# Designing an antibody Fv against peptide deformylase

The target is bacterial peptide deformylase, the enzyme that removes the formyl group from newly made proteins. The site spans strands that mix acidic and hydrophobic side chains, together with nearby loops and helix residues.

Target sequence: MRILTIKNKKDLSVLRQKLPFFDLSKAKKSELREVIKQMRAAMKAAPGVGLAANQVGRTERLFVAQVPKSRDSTSDEKFYAILNPKIVKLSEGKIIEEEGCLSVPETYGAVPRAEKVVLEGETLEGKKIRIKAWGLLARVFQHEVDHLDGKTFLDRTKEIYKVEADRRR

Starting Fv: VH: QVQLVQSGAEVKKPGASVKVSCKASGYTIYYYPMNWMRQAPGQGLEWMGWIFQLLRRTTYADKFQGRVTFTLDTSISTAYMELSRLRSDDTAVYYCARNIESDMSIFAYWGQGTLVTVSS VL: DVVMTQSPLSLPVTLGQPASISCRSSQSRVNPLGQPYLHWYLQKPGQSPQLLIYLASNRASGVPDRFSGSGSGTDFTLKISRVEAEDVGVYYCMQRSGPSFTFGQGTKLEIK

The two are predicted to dock like this:
Amino acid sequence: MRILTIKNKKDLSVLRQKLPFFDLSKAKKSELREVIKQMRAAMKAAPGVGLAANQVGRTERLFVAQVPKSRDSTSDEKFYAILNPKIVKLSEGKIIEEEGCLSVPETYGAVPRAEKVVLEGETLEGKKIRIKAWGLLARVFQHEVDHLDGKTFLDRTKEIYKVEADRRR
Amino acid sequence: QVQLVQSGAEVKKPGASVKVSCKASGYTIYYYPMNWMRQAPGQGLEWMGWIFQLLRRTTYADKFQGRVTFTLDTSISTAYMELSRLRSDDTAVYYCARNIESDMSIFAYWGQGTLVTVSS
Amino acid sequence: DVVMTQSPLSLPVTLGQPASISCRSSQSRVNPLGQPYLHWYLQKPGQSPQLLIYLASNRASGVPDRFSGSGSGTDFTLKISRVEAEDVGVYYCMQRSGPSFTFGQGTKLEIK
């Protein structure tokens, strides 16, 4: 499963598409299960903590992520596969942190994100979900939903810098 | 509560290497950048770089490129700074520091410092 | 390539009097919210640096209100309205530029 990058004109066109909500009751769930499995594998191999469907050339509004609920938590990382995600609440307070993206190679930025969000969506099984997230999880949710809305972190900040290749190997 | 506890003072000869440790408690080091600074005797603070394992990112200040390596051992919550090909002007107190939760540019938590003396 | 210049480098002050420290950057740097990437640290004798002022004008937790920061663009000032004995130490400004950070040379505050 190839991860699309903004360096390729055709890939960029796909990455800029806002993916519509879709009717899960009419979808082939066995196909979606396989897509989620492949996206999880691609995310881990890259490695990354989140991946949106349009980053791999899919058109379904879904993303995967694997992070702990809290950056300061001792709990294990949790895997998320969220279909038809929508951020329905954003805190006023923001956190500024460095972000990178598999689809935006060799580029990083200082990106402000809401400290807390409420995310709604569905599981693969069709169960409605509502997740209150803060910190790192909130950042990942905002980052991945942006992808599904045809945006990258480059749209969220002017503080963007390229990483020079390490001159020593 | 966040705490950073560094390894003890070291005496090295020119041309050797030194590896300073910074053990963190009260948080998980994988998810925050770890910054390294040094301060030569009677001199000011100098930023050496950072490691941010979440992003697989290591940044070194230009002055230290090719001589410094940052690593983490997350299983023991410890960050390391290794400086090679030591010179007498590398004599300094070395500090690790972590940012405040709201902004990665704001160093709120500092280790106690590690004196490295380089003498022939 | 950013140069941070502090003045004065040595600041003897009479106890109870005001003090002012200047920091000038060769380049203006702001975060994505338009706040200056300019922070102040105090290193008391024998101690690690401690955060004093962040984003030019915000006091860190536990910092007395006799400390204030101001400035924008390339010119920044730290003020102490009434110097106390515990304020002795070296004051550093720091600026972020891209992924990198630069400290000023430091200003040593002493009670004369």

Residues are numbered sequentially along each chain, without an antibody numbering scheme. Binder residues are marked VH or VL, and unmarked residues belong to the target. All structures and binding effects here are computed, not measured.

In the starting model, VH W50, VH L55 and VH M104 rest against E98, while VH R57 and VL R96 form salt bridges with it. VL N31, VL P32 and VL L33 gather around I96, and CDR-H1 meets the loop carrying R71 and D72. Each round modifies the baseline, meaning the best design so far, and is compared with it.

## Round 1: VH R to K at position 98, VL P to A at position 32

What comes of exchanging basic residues in CDR-H3 while removing a proline ring in CDR-L1?

Result: The predicted effect is negative, and the baseline stays. VL P32 lies against I96, A110, P112 and T157. Alanine keeps only P112 of these, adding a backbone hydrogen bond to E159. VH K98 loses the arginine's faint contact with D72. Reduced packing is a plausible cause, though neither substitution is tested alone.

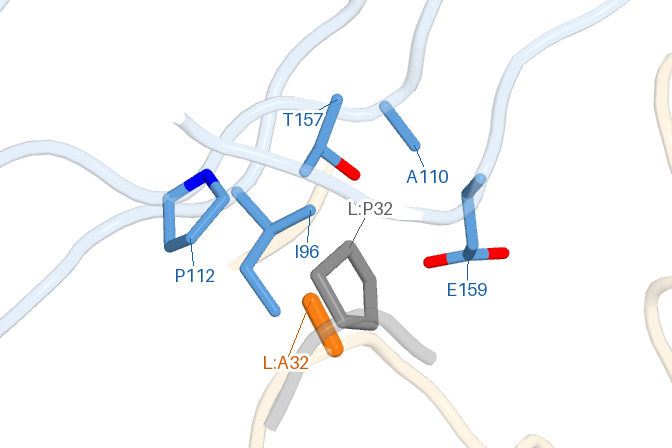
VL P to A at position 32, with the old side chain gray, the new one orange, and target I96, A110, P112, T157 and E159 blue. Here and below, any dashes link polar atoms that lie close in one sampled model; only those that persist from model to model count as bonds in the text.

## Round 2: VH Y to N at position 32, VH M to Y at position 104

What if CDR-H1 gives up a tyrosine and CDR-H3 acquires one?

Result: The predicted effect is neutral, so neither is kept. VH N32 only grazes R71, where tyrosine packed against it and hydrogen-bonded to D72. VH Y104 trades methionine's backbone hydrogen bond with I96 for broader packing and hydrogen bonds to E98 and Y161. Gains and losses may cancel.

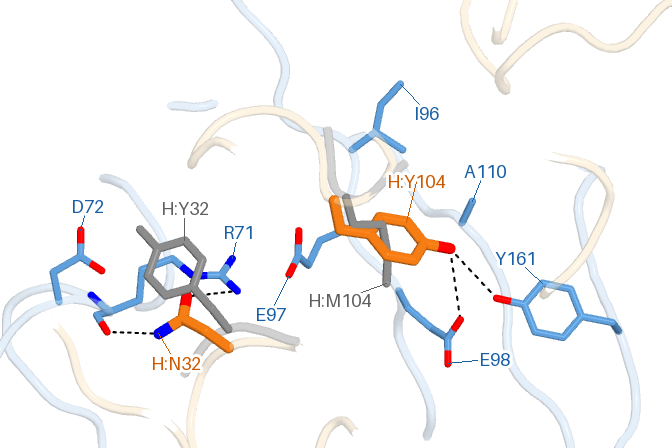
VH M to Y at position 104 and Y to N at position 32, with target R71, D72, I96, E98 and Y161.

## Round 3: VH L to I at position 54, VH R to I at position 57

How does CDR-H2 fare with isoleucine at both positions?

Result: The pair has a positive predicted effect and enters the baseline. VH I57 gives up the salt bridge to E98 but still lies against Y108 and V163, while VH I54, like the leucine, makes only light contact. Elsewhere, VH W50 gains Y161, VH T28 bonds to the R71 backbone, and D72 loses both its hydrogen bond from VH Y32 and its like-charge neighbour VH E101. A branched hydrophobic residue may suit the Y108 and V163 patch, but the credit cannot be divided.

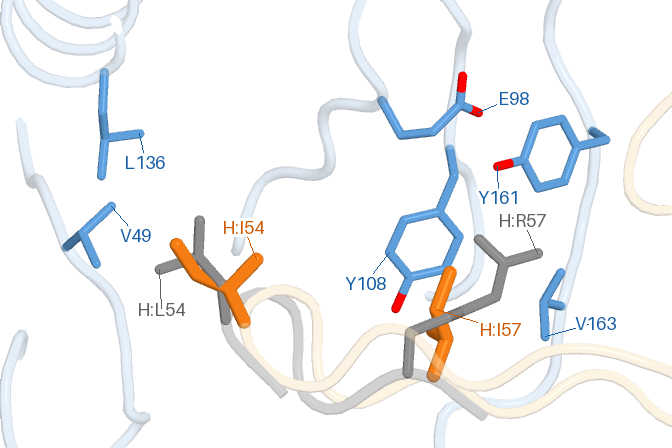
VH R to I at position 57 and L to I at position 54, with target V49, E98, Y108, L136 and V163.

## Round 4: VH M to P at position 104

What happens when proline replaces a flexible CDR-H3 methionine?

Result: The predicted effect is positive, and proline is carried forward. In the baseline, methionine packs only against E98, whereas VH P104 spans I96, E97 and E98. Its compact ring probably fits closely against this strand and may also steady the loop.

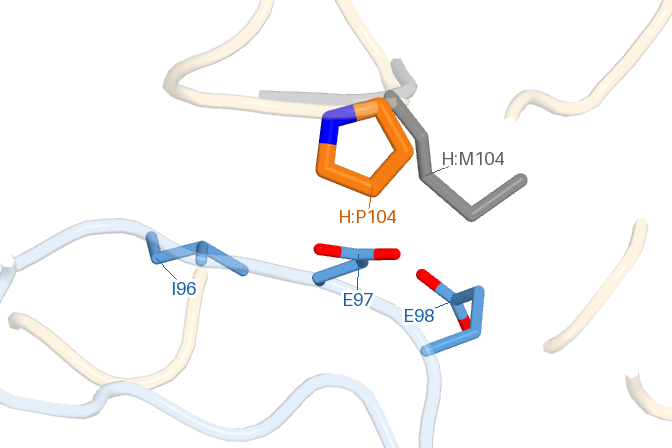
VH M to P at position 104, beside target I96, E97 and E98.

## Round 5: VH I to L at position 57, VH D to V at position 103

Does it matter if a CDR-H2 side chain branches differently and CDR-H3 loses an acid?

Result: Together they have a negative predicted effect and are dropped. VH L57 retains Y108 and V163, and VH V103 loses a marginal contact with I96. Nearby, VH S102 loses its backbone hydrogen bond with I96, VH P104 leaves E98, and VH E101 again approaches D72. This disturbance of CDR-H3 may outweigh new CDR-H2 backbone bonds to Y108.

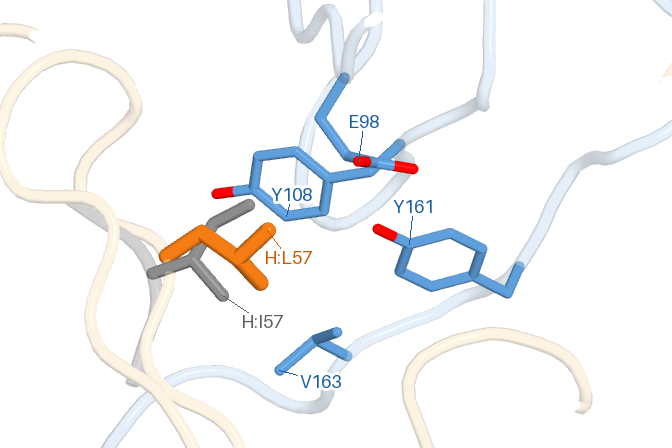
VH I to L at position 57, among target E98, Y108, Y161 and V163.

## Round 6: VH Y to R at position 31, VH P to S at position 104

What do a positive charge in CDR-H1 and a small polar residue in CDR-H3 bring?

Result: The prediction is essentially unchanged, and the baseline stands. VH R31 keeps L136 but exchanges tyrosine's contacts with P68 and E77 for a salt bridge to E97. VH S104 replaces proline's packing with hydrogen bonds to E98 and the I96 backbone. The new polar contacts may make up for the lost packing.

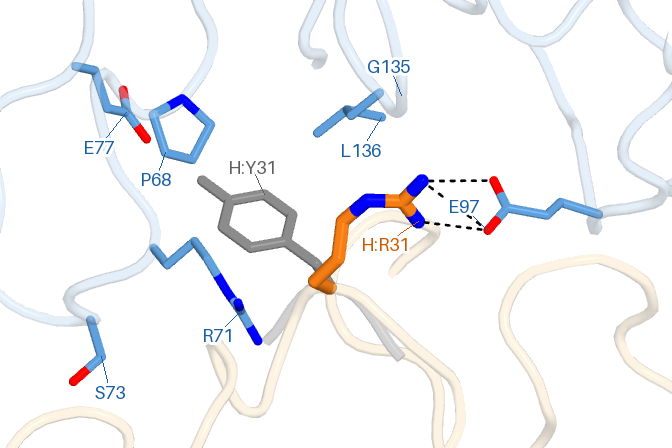
VH Y to R at position 31, with target P68, E77, E97 and L136.

## Round 7: VH Y to D at position 31, VL P to D at position 32

How does the interface respond to aspartate in both CDR-H1 and CDR-L1?

Result: The predicted effect is strongly negative, so both are discarded. VH D31 loses P68, L136 and E77, merely brushing S70. VL D32 hydrogen-bonds to T157 and the K158 backbone but gives up I96, A110 and E159. Lost hydrophobic contact and extra negative charge near an acidic surface probably both contribute.

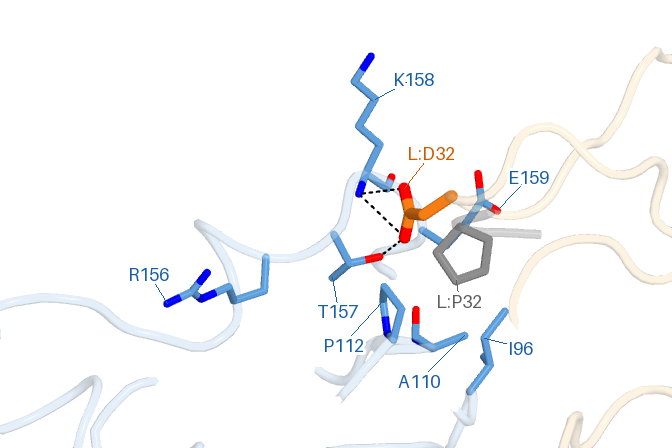
VL P to D at position 32, with target I96, A110, P112, T157, K158 and E159.

## Round 8: VH S to T at position 102

What does an extra methyl group do at this CDR-H3 position?

Result: Its predicted effect is neutral, and serine stays. Both residues form a backbone-to-backbone hydrogen bond with I96. That bond uses no side-chain atoms, which probably explains the tolerance.

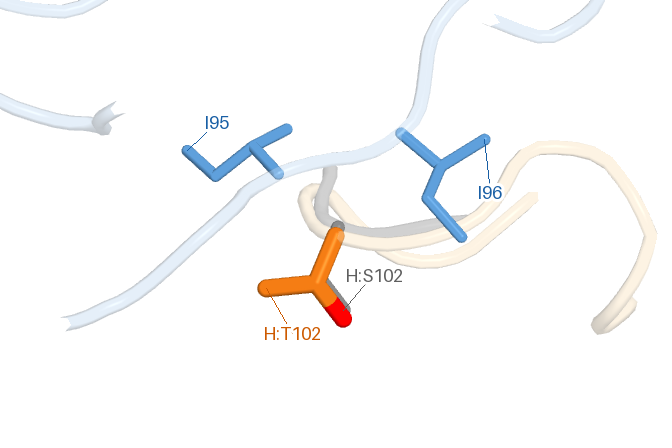
VH S to T at position 102, next to target I95 and I96.

## Round 9: VL N to F at position 31

What if an aromatic ring replaces the small amide in CDR-L1?

Result: This single substitution has a large negative predicted effect and is rejected. VL N31 sits against I96, but phenylalanine lies against E159 instead. VH I54 also loses L136, and a new salt bridge from VL R29 to E159 does not compensate. The space beside I96 seems to favor asparagine's size and polarity.

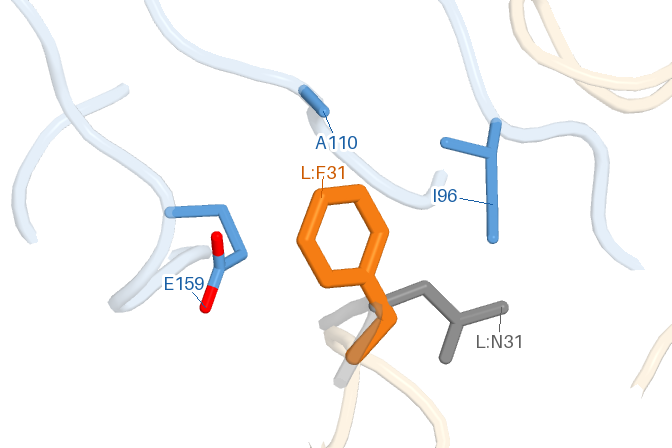
VL N to F at position 31, with target I96, A110 and E159.

## Round 10: VH T to N at position 28, VH F to L at position 52

What follows from an amide in CDR-H1 and a smaller hydrophobic residue in CDR-H2?

Result: The predicted effect is positive, and both join the baseline. VH T28 hydrogen-bonds to the backbone of R71, D72 and S73, whereas asparagine only skims R71 and S73. VH L52 rests on E98 as phenylalanine did. These contacts do not explain the improvement.

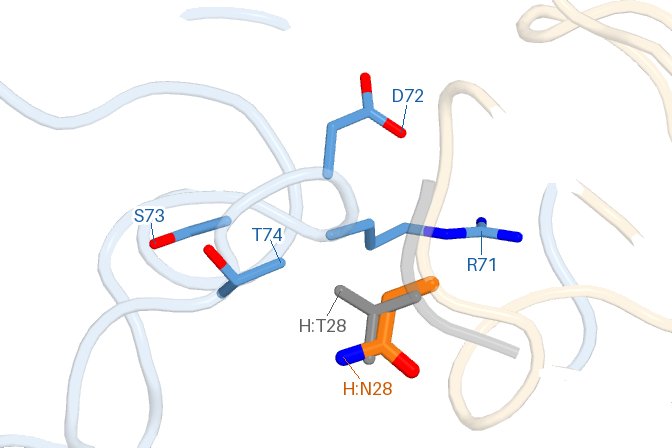
VH T to N at position 28, beside target R71, D72, S73 and T74.

## Round 11: VH P to R at position 104, VL R to S at position 96

What happens when CDR-H3 gains an arginine and CDR-L3 loses one?

Result: A strongly negative predicted effect rules out the pair. VL S96 loses the salt bridge to E98. VH R104 forms its own, but gives up proline's packing on I96 and E97. The Fv shifts on the target, and CDR-H2 contacts change, with losses at Y161 and L136. Where the charge comes from may matter as much as its presence.

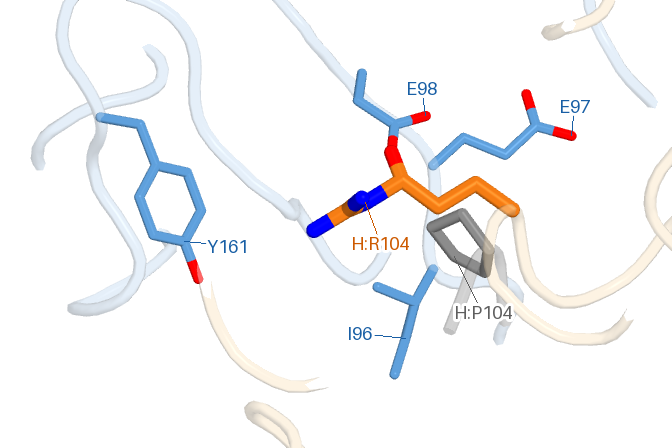
VH P to R at position 104, with target I96, E97, E98 and Y161.

## Round 12: VH T to K at position 58

Does a lysine at this CDR-H2 position make a difference?

Result: The predicted effect is about nil, so threonine remains. VH T58 leans on R169, while lysine makes only glancing contact with V163 and D166 and forms no salt bridge. The position appears peripheral.

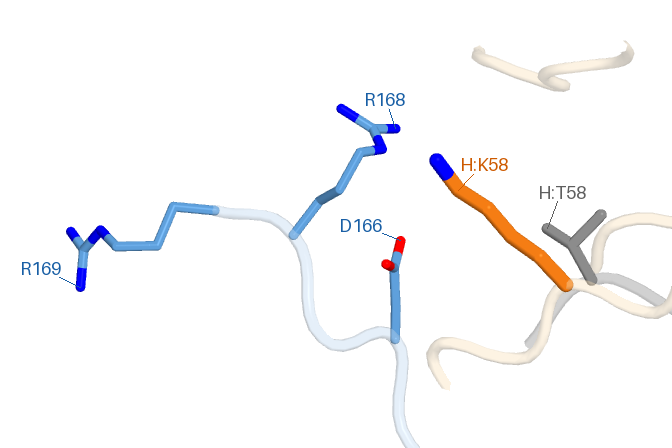
VH T to K at position 58, near target D166, R168 and R169.

## Round 13: VH I to W at position 57, VL N to H at position 31

How do larger, ring-bearing side chains fare in CDR-H2 and CDR-L1?

Result: Their predicted effect is strongly negative, and neither is retained. VH W57 keeps Y108 and reaches E98 and Y161 but leaves V163. VL H31 still touches I96. Around them, VH W50 loses Y161, VH P104 loses E97 and VL P32 loses A110, although VL R96 gains Y161. Added bulk at either position may displace neighbours.

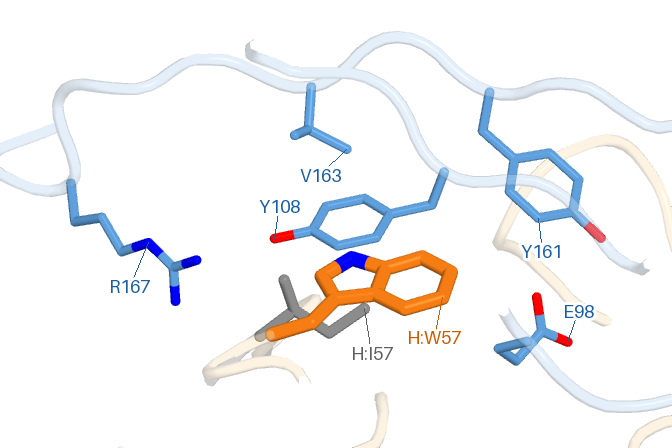
VH I to W at position 57, among target E98, Y108, Y161 and V163.

## Round 14: VL V to L at position 30, VL R to Q at position 96

What is the effect of a longer side chain in CDR-L1 and an uncharged one in CDR-L3?

Result: The predicted effect is negative, leaving the baseline in place. VL position 30 hardly reaches E159 with either residue. VL Q96 loses the E98 salt bridge and only brushes Y161, and CDR-H2 contacts rearrange much as in round 11. The missing charge pair is the likelier cause, though it is not isolated.

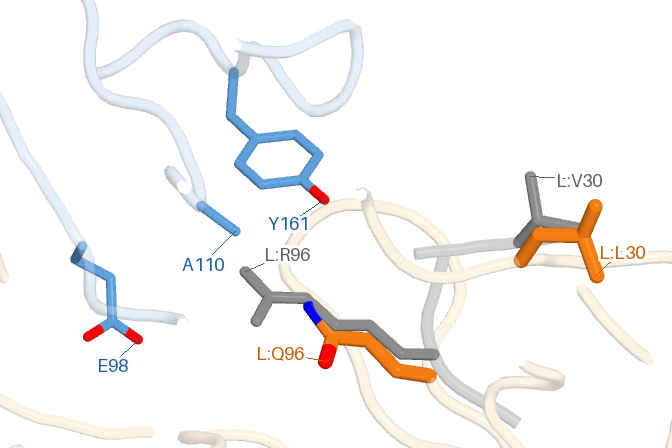
VL R to Q at position 96 and V to L at position 30, with target E98, A110 and Y161.

## Round 15: VH R to L at position 56

What if this CDR-H2 arginine becomes hydrophobic?

Result: The substitution is predicted to be neutral and is not adopted. Both side chains lie against P47, suggesting that this contact uses arginine's carbon chain and has little need of its charge.

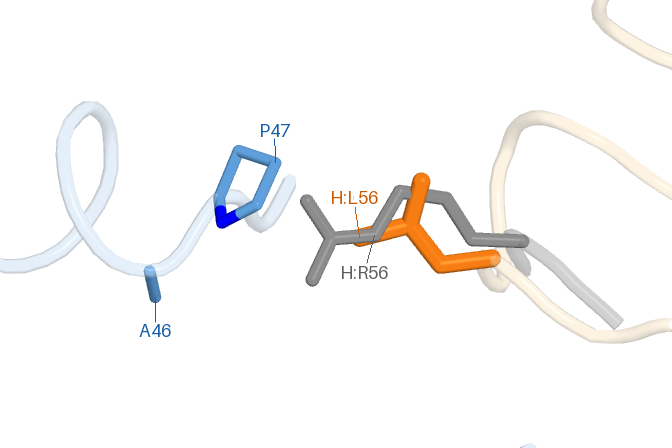
VH R to L at position 56, beside target A46 and P47.

## Round 16: VH D to W at position 103, VL N to L at position 31

What happens when CDR-H3 and CDR-L1 both offer I96 more hydrophobic surface?

Result: The predicted effect is negative by a wide margin, and both are dropped. VH W103 packs against I96, which aspartate only grazed, and VL L31 keeps asparagine's contact with it. However, VH S102 loses its backbone bond with I96, VH P104 loses E98 and VH W50 loses Y161. Crowding around I96 may pull CDR-H3 out of position.

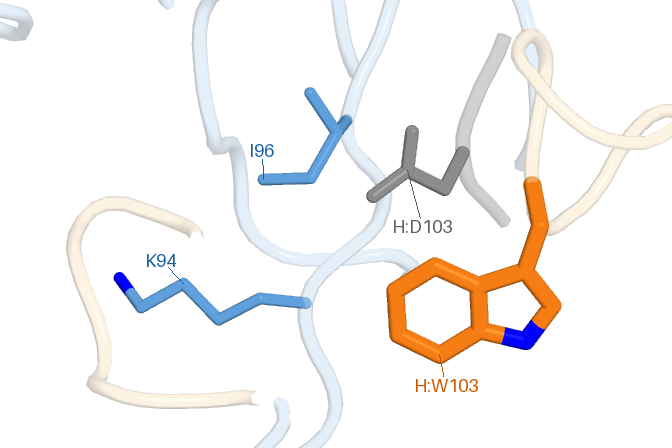
VH D to W at position 103, with target K94 and I96.

## Round 17: VH T to S at position 58, VL L to M at position 33

How do conservative substitutions in CDR-H2 and CDR-L1 play out?

Result: With a neutral predicted effect, the baseline holds. VH S58 loosens threonine's contact with R169, while VL M33 covers K94, I96 and P112 just as leucine does. That patch seems to accept either hydrophobic chain.

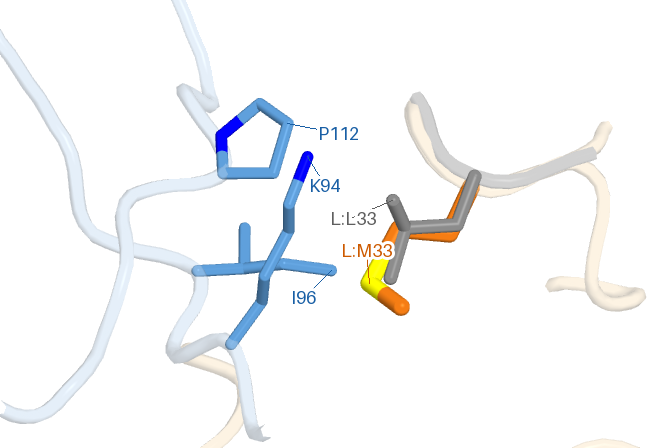
VL L to M at position 33, against target K94, I96 and P112.

## The final design

The best design is the baseline set in round 10. Its VH carries T to N at position 28, F to L at position 52, L to I at position 54, R to I at position 57 and M to P at position 104, and its VL is unchanged. Relative to the start, the predicted effect is strongly positive, and the interface is modelled with confidence.

Final Fv: VH: QVQLVQSGAEVKKPGASVKVSCKASGYNIYYYPMNWMRQAPGQGLEWMGWILQILRITTYADKFQGRVTFTLDTSISTAYMELSRLRSDDTAVYYCARNIESDPSIFAYWGQGTLVTVSS VL: DVVMTQSPLSLPVTLGQPASISCRSSQSRVNPLGQPYLHWYLQKPGQSPQLLIYLASNRASGVPDRFSGSGSGTDFTLKISRVEAEDVGVYYCMQRSGPSFTFGQGTKLEIK

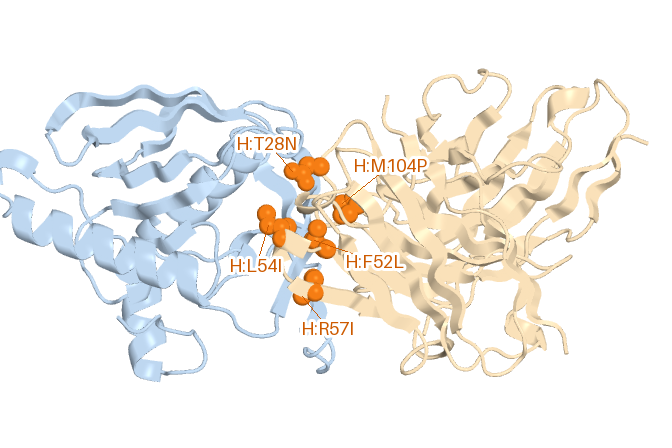
The whole final complex, with the target pale blue, the binder pale orange, and side chains that differ from the start as orange spheres.

## What this target wants from a binder

The predictions favor a close fit along the strand from I96 to E98. Compact proline at VH 104 is the only improvement shown by a lone substitution. Serine or threonine at VH 102 supplies a backbone hydrogen bond to I96, while VH W50, VH L52 and VH L55 pack around E98. Arginine appears preferred at VL 96, where it pairs with E98, since both variants lacking it fare worse.

On the hydrophobic patches, the favored design has isoleucine at VH 57 against Y108 and V163, and asparagine at VL 31, proline at VL 32 and leucine or methionine at VL 33 around I96. VH Y31 covers P68, R71 and L136. VH positions 56 and 58 tolerate the alternatives tried.

The predictions argue most clearly against replacing VL N31 with a bulkier or more hydrophobic residue. With less certainty, because the substitutions come in pairs, they also disfavor aspartate at VH 31, alanine or aspartate at VL 32, leucine or tryptophan at VH 57, hydrophobic replacements for VH D103, and moving the arginine from VL 96 to VH 104. A new contact tends to offer little predicted benefit when neighbouring residues lose theirs.